# Fitting a nanobody to a DUF1433 protein

How does a binder grip a surface with so few large side chains to hold? This site on a DUF1433 domain-containing protein from Bacillota centres on strands rich in glycine and serine, bordered by a mix of greasy and charged residues. None of these nanobodies has been made or assayed, so all structures and outcomes are computed predictions.

Target sequence: MNTNSDNYDEGTIKKAKETVESYIRNNYQNIKAVEFEDGDFSSPMGGLMIEGTVNGKAGFSADIDDKTFQVGSFGEKKGFPELKEECKEKICDY

Starting nanobody: EVQLVESGGGLVQPGGSLTLSCAASGFSIVRYDMAWYRQAPGKKRELVAGINRRGRTYYMDSVKGRFTISRDNAKNSVYLQMNSLRAEDTAVYYCAAGGFFNPGFDDSDLYWGQGTLVTVSS

In silico complex, binder last:
């Protein structure tokens, strides 16, 4: 399988997307839809990068460890829903 | 009020060691990538080391093998162990919280400390 500068196989990408959706739904309020962008899934700092939008408008990006499938970094674009209250001081399970 | 407070800077001889600490208050570091930057007089601020939420690390080439970044989420703190110090390491060191491992992260959302001075001199 490839390094962070190479393409990931389809199964790894599918699992990463599932993980990111679970992360978003378990940590944020008012998630009606999660959509993913196709593209280059590599990150300059290493790791698998998943990008998309929630609720048809609010963008996100996530850095995923392709071996443990932990969400390492998560970027919220303007207008992204708020964290659930209990998740503000911890990363809620996903 | 959100604060990052660095400590541990000082004067040290070449070849010596220092441990920098960064204590966060007013927010939890658990959801942030953390980093150490440094700025020498007349130079641009540069990223020295970073650590993501899961503990994955990054180091600039000139400090690899000499510096170690770590985080302790329970103590809401980040550390930089600096070994084999050189004159070129002299700078003000800043702790920062953000999304450094995510190229889509907006730099305007970074939190910065006030800095701690490290001087490496005979």
């Amino acid at each position: 399988m490839n390094t962070n500068s190479d393409n990931y196989d389809e199964g790894t990408i599918k699992k990463a997307k599932e993980t990111v959706e679970s992360y978003i739904r378990n940590n944020y309020q008012n998630i009606k839809a999660v959509e993913f962008e196709d593209g280059d899934f590599s990150s300059p700092m290493g790791g698998l990068m998943i990008e998309g939008t929630v609720n048809g408008k609010a963008g996100f990006s996530a850095d995923i460890d392709d071996k443990t499938f932990q969400v390492g970094s998560f970027g919220e674009k303007k207008g992204f829903p708020e964290l659930k209250e209990e998740c503000k001081e911890k990363i809620c399970d996903y | 009020e959100v604060q990052l407070v660095e400590s541990g800077g000082g004067l040290v001889q070449p070849g010596g060691s220092l441990t920098l600490s960064c204590a966060a208050s007013g927010f939890s570091i658990v959801r942030y990538d953390m980093a150490w930057y440094r700025q020498a007089p007349g130079k641009k601020r540069e990223l020295v080391a970073g650590i993501n939420r899961r503990g994955r690390t990054y180091y600039m080439d000139s400090v690899k093998g000499r510096f170690t970044i770590s985080r302790d989420n329970a103590k809401n703190s980040v550390y930089l162990q600096m070994n084999s110090l050189r004159a070129e390491d002299t700078a003000v060191y800043y702790c920062a919280a953000g999304g450094f491992f995510n190229p889509g992260f907006d730099d305007s959302d970074l939190y910065w400390g006030q800095g701690t001075l490290v001087t490496v001199s005979s």

Residues are numbered sequentially along each chain, without an antibody numbering scheme. Each mutant is compared with the parent sequence, meaning the best design so far.

## 1. R31Y + G99R

In the nanobody's CDR1, Arg31 hydrogen-bonds to target Tyr23, Asn27 and the backbone of Cys87 and Lys90, and rests against Leu83 and Ile91. Gly99 in CDR3 has no steady partner. Replacing both is predicted to destabilize the complex greatly. No reliable binding geometry emerges, so contacts cannot assign the blame.

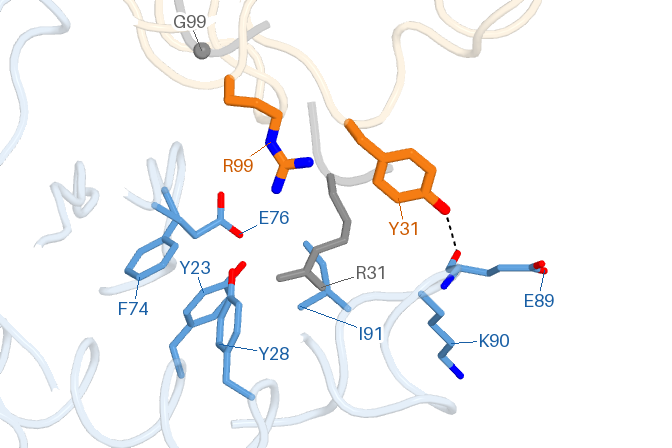
R31Y + G99R near target Tyr23, Glu76 and Ile91, with old side chains gray, new ones orange and target residues blue. These views use one predicted model apiece and draw its polar contacts as dashes; some don't hold up in repeat predictions, and the text doesn't count them.

## 2. R31Y

Here Arg31, with those same contacts, is replaced alone. The prediction is a less stable complex. Tyrosine keeps the backbone bonds and adds packing against target Cys87 and Lys88, but loses the bonds to Tyr23 and Asn27, probably a poor trade.

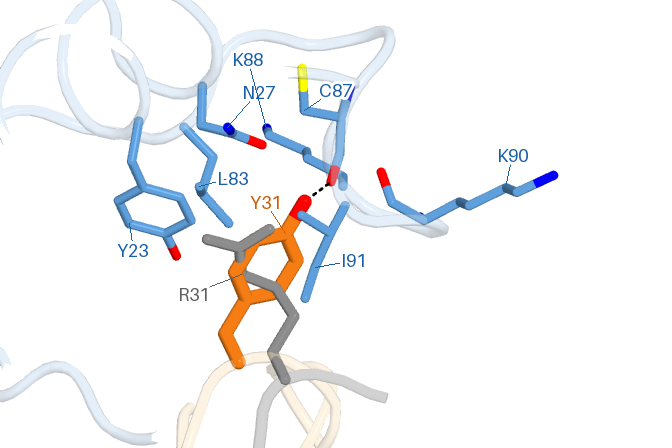
R31Y among target Tyr23, Asn27, Cys87 and Lys88.

## 3. R54K

Arg54 in CDR2 leans on target Gln70. Lysine leaves predicted stability essentially unchanged and is not kept. It touches target Gln70 and Gly72, suggesting that either long, positive side chain serves.

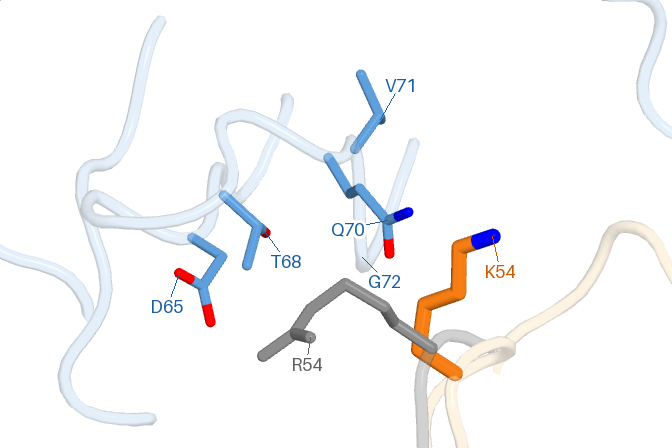
R54K beside target Gln70 and Gly72.

## 4. R31H + G99Y

This mutant changes the heavily hydrogen-bonded Arg31 and the unengaged Gly99. It is predicted to stabilize the complex and becomes the parent sequence.

His31 keeps arginine's contacts except the bonds to target Tyr23 and Asn27. Tyr99 hydrogen-bonds to target Ser61 and Asp63 and covers Ser73 through Gly75. Covering those strands plausibly supplies the gain, though neither replacement is tried alone.

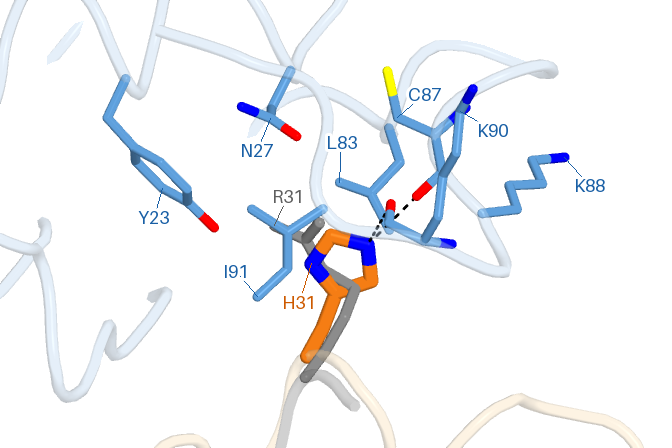
R31H with target Leu83, Cys87, Lys90 and Ile91.

## 5. V30K + R53S

Binder Val30 touches target Glu89 and Lys90. Arg53 in CDR2 hydrogen-bonds to target Tyr23 and the Val71 backbone, lying against Gly72 and Ile91. A large destabilization is predicted. The nanobody cannot be placed with confidence; losing arginine's reach may matter, but the lysine could also contribute.

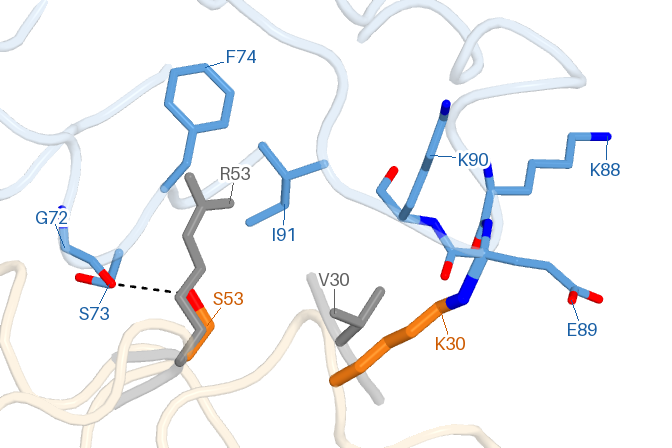
V30K + R53S near target Gly72, Glu89, Lys90 and Ile91.

## 6. N102L

Asn102 in CDR3 touches target Met49 and hydrogen-bonds to Glu51 and Ser61. Leucine is predicted to stabilize the complex and is carried forward.

It lies across target Ser61, Ala62, Asp63, Ser73 and Phe74. Even polar residues offer carbon surfaces, and burying these likely pays better than hydrogen bonds that must compete with water.

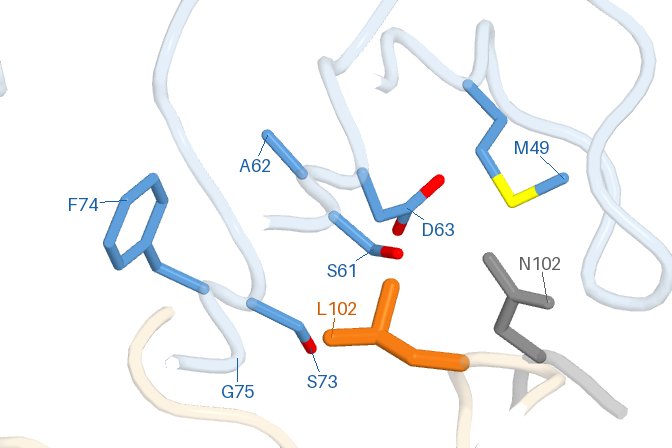
N102L with target Met49, Ser61, Asp63 and Phe74.

## 7. N52S + R53H

Binder Asn52 sits against target Gly72, while binder Arg53 reaches target Tyr23, Val71, Gly72 and Ile91. Together the replacements are predicted to destabilize the complex severely. Both new residues hydrogen-bond to the Gly72 backbone, but the bonds to Tyr23 and Val71 disappear. Histidine may be too short to make them.

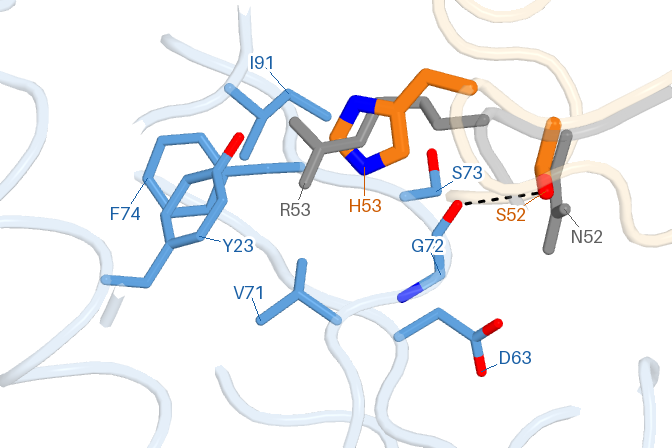
N52S + R53H around target Tyr23, Val71 and Gly72.

## 8. H31W + F105E

Binder His31 contacts target Leu83, Cys87, Lys90 and Ile91, and Phe105 in CDR3 covers target Gly75 through Lys77. The computed effect is strongly destabilizing, with no dependable structure. Tryptophan might be too bulky, or glutamate might repel target Glu76, but these possibilities cannot be separated.

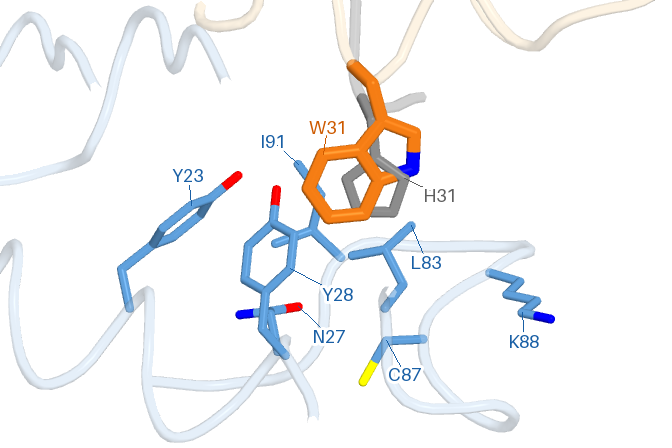
H31W near target Tyr23, Leu83, Cys87 and Ile91.

## 9. F101N

Phe101 in CDR3 rests on target Met45. This replacement is predicted to destabilize the complex. Asparagine only grazes target Pro44, Met45 and Met49, and such nonpolar neighbours presumably suit an aromatic ring better than a small amide.

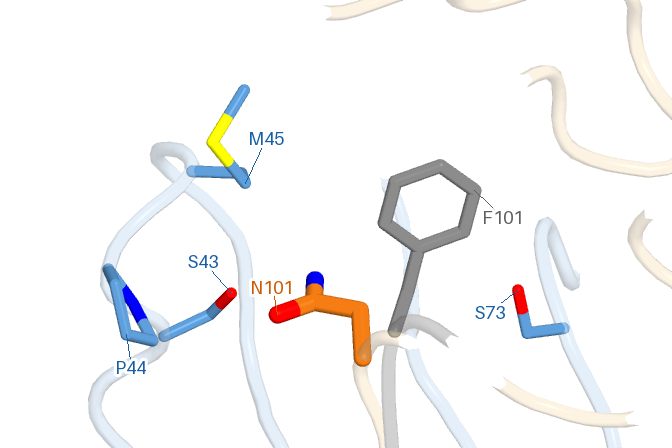
F101N beside target Pro44 and Met45.

## 10. Y99N

In the current parent sequence, Tyr99 lies over target Phe74 and Gly75. With asparagine, modelled stability falls. Only the Gly75 contact survives, and binder Arg53 loses its bond to target Val71. A short side chain seems to cover too little of the strand.

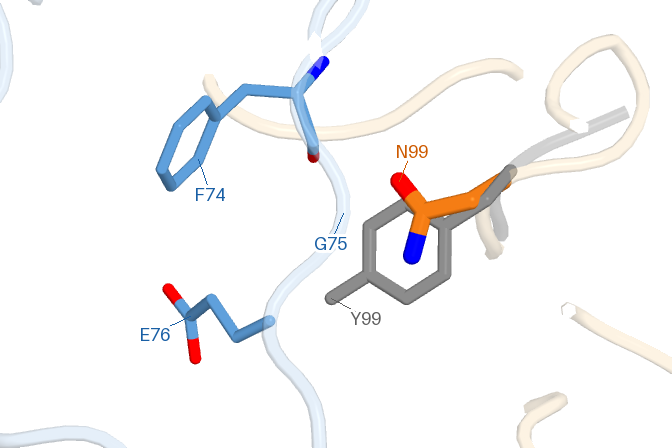
Y99N against target Phe74, Gly75 and Glu76.

## 11. D33N + R53Y

Asp33 in CDR1 hydrogen-bonds to target Ser73, and binder Arg53 to target Tyr23, Val71 and Gly72. The pair is expected to destabilize the complex substantially.

Asn33 retains its bond, and Tyr53 stretches along target Val71 through Phe74, but the bonds to Tyr23 and Val71 are again missing. Packing may not substitute for them, although removing the charge at binder position 33 could also hurt.

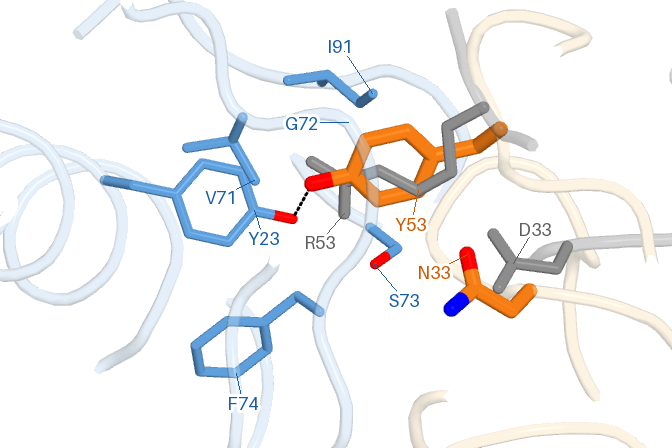
D33N + R53Y with target Tyr23, Val71 and Ser73.

## 12. Y99F + P103L

Binder Tyr99 covers target Phe74 and Gly75, and Pro103 in CDR3 meets target Met49. Predicted stability is about the same, so the parent sequence stays. Phe99 preserves the ring's contacts, suggesting the hydroxyl is dispensable here, while Leu103 finds another nonpolar partner in target Pro44.

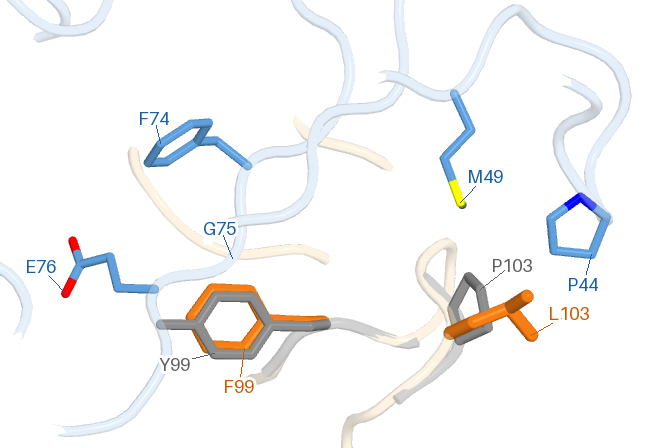
Y99F + P103L near target Pro44, Met49, Phe74 and Gly75.

## 13. Y99R + L110N

Binder Tyr99, over target Phe74 and Gly75, changes alongside Leu110, a CDR3 residue with no lasting target contact. The combination is predicted to stabilize the complex, and both replacements enter the parent sequence.

Arg99 still touches target Gly75, and adds a hydrogen bond to the Phe74 backbone and a salt bridge with Glu76. Asn110 remains unengaged, making arginine the likelier contributor, though it is not isolated. Mutant 1 also carries Arg99, so its value may depend on the surrounding sequence.

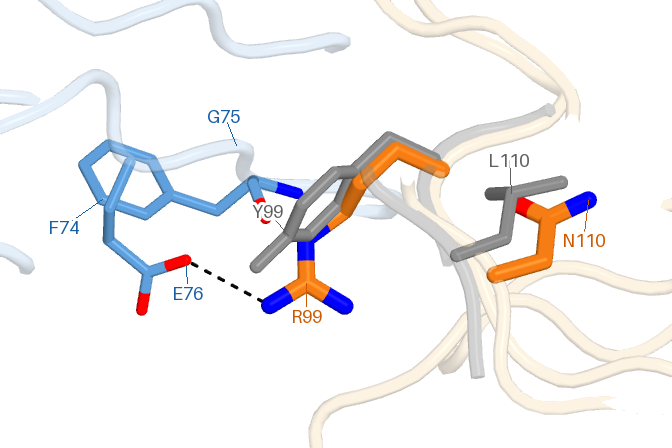
Y99R + L110N with target Phe74, Gly75 and Glu76.

## 14. D33E

Binder Asp33 hydrogen-bonds to target Ser73. Lengthening it by one methylene is predicted to destabilize the complex sharply. Glutamate keeps the bond, but binder Arg99 loses its bond to target Phe74, and binder Val30 leaves target Ile91. Despite new contacts from binder Phe100, the extra length probably disturbs a close fit.

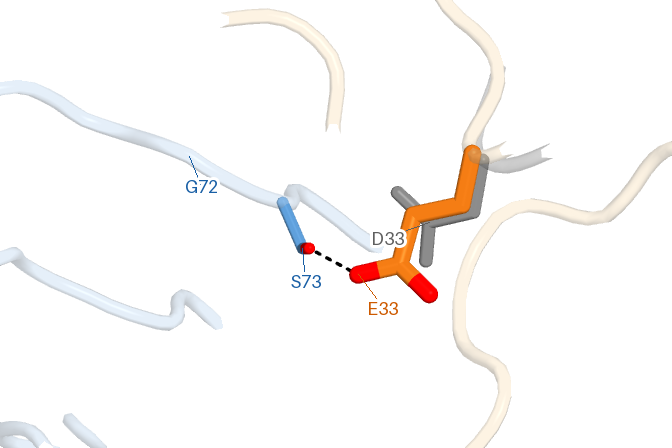
D33E beside target Gly72 and Ser73.

## 15. S28G + P103N

Ser28 in CDR1 touches target Glu89, and binder Pro103 now sits against target Pro44 and Met49. The modelled complex is far less stable. Neither new residue holds a contact, and the nanobody shifts position. Lost packing and floppier loops are both plausible causes.

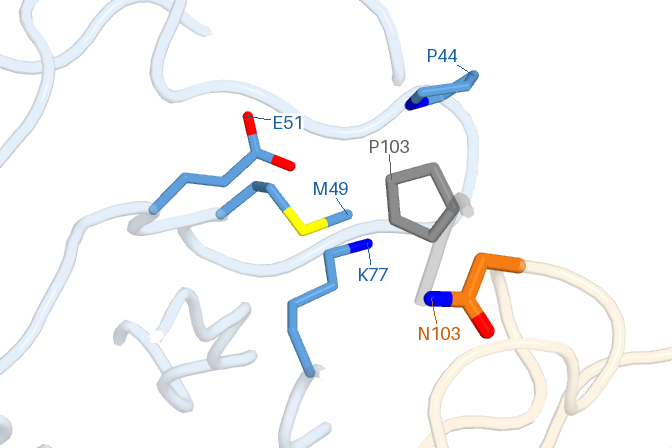
P103N near target Pro44, Met49, Glu51 and Lys77.

## 16. S28Y + L102E

Binder Ser28 contacts target Glu89, while binder Leu102 spans the strands around target Asp63. These replacements are predicted to destabilize the complex heavily. Tyr28 touches target Lys88 and hydrogen-bonds to Glu89, but Glu102 has no steady partner. Burying a carboxylate beside Asp63 is likely too costly.

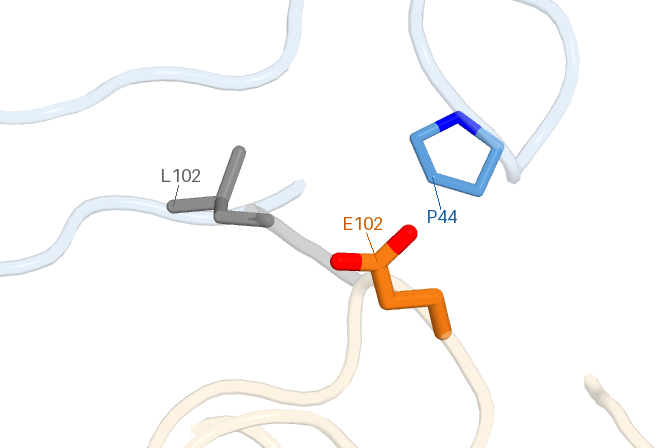
L102E near target Pro44, with the old binder overlaid on the new pose.

## What the predictions favor

The best design is mutant 13, which differs from the start by R31H + G99R + N102L + L110N. Its complex is predicted to be far more stable, with a confidently modelled interface.

Final nanobody: EVQLVESGGGLVQPGGSLTLSCAASGFSIVHYDMAWYRQAPGKKRELVAGINRRGRTYYMDSVKGRFTISRDNAKNSVYLQMNSLRAEDTAVYYCAAGRFFLPGFDDSDNYWGQGTLVTVSS

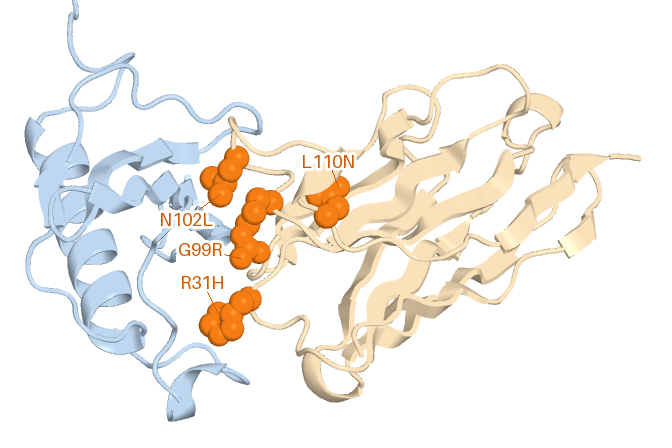
The whole final complex, with the target pale blue, the binder pale orange and side chains that differ from the start as orange spheres.

In CDR3, the predictions favor leucine at 102 across the target's strands, an aromatic ring at 101 against target Met45, and a large side chain at 99, apparently best as arginine reaching target Glu76. In CDR1, they favor the short Asp33 against target Ser73. Paired replacements more tentatively support binder His31 against the target's backbone, binder Arg53 linking target Tyr23 and Val71, and nonpolar residues at binder positions 103 and 105. Binder position 54 accepts arginine or lysine.

On the binder, the predictions disfavor glutamate at 33, tyrosine at 31, and asparagine at 99, 101 or 102. With less certainty, they also argue against tryptophan at 31, acidic side chains at 102 or 105, and giving up Arg53.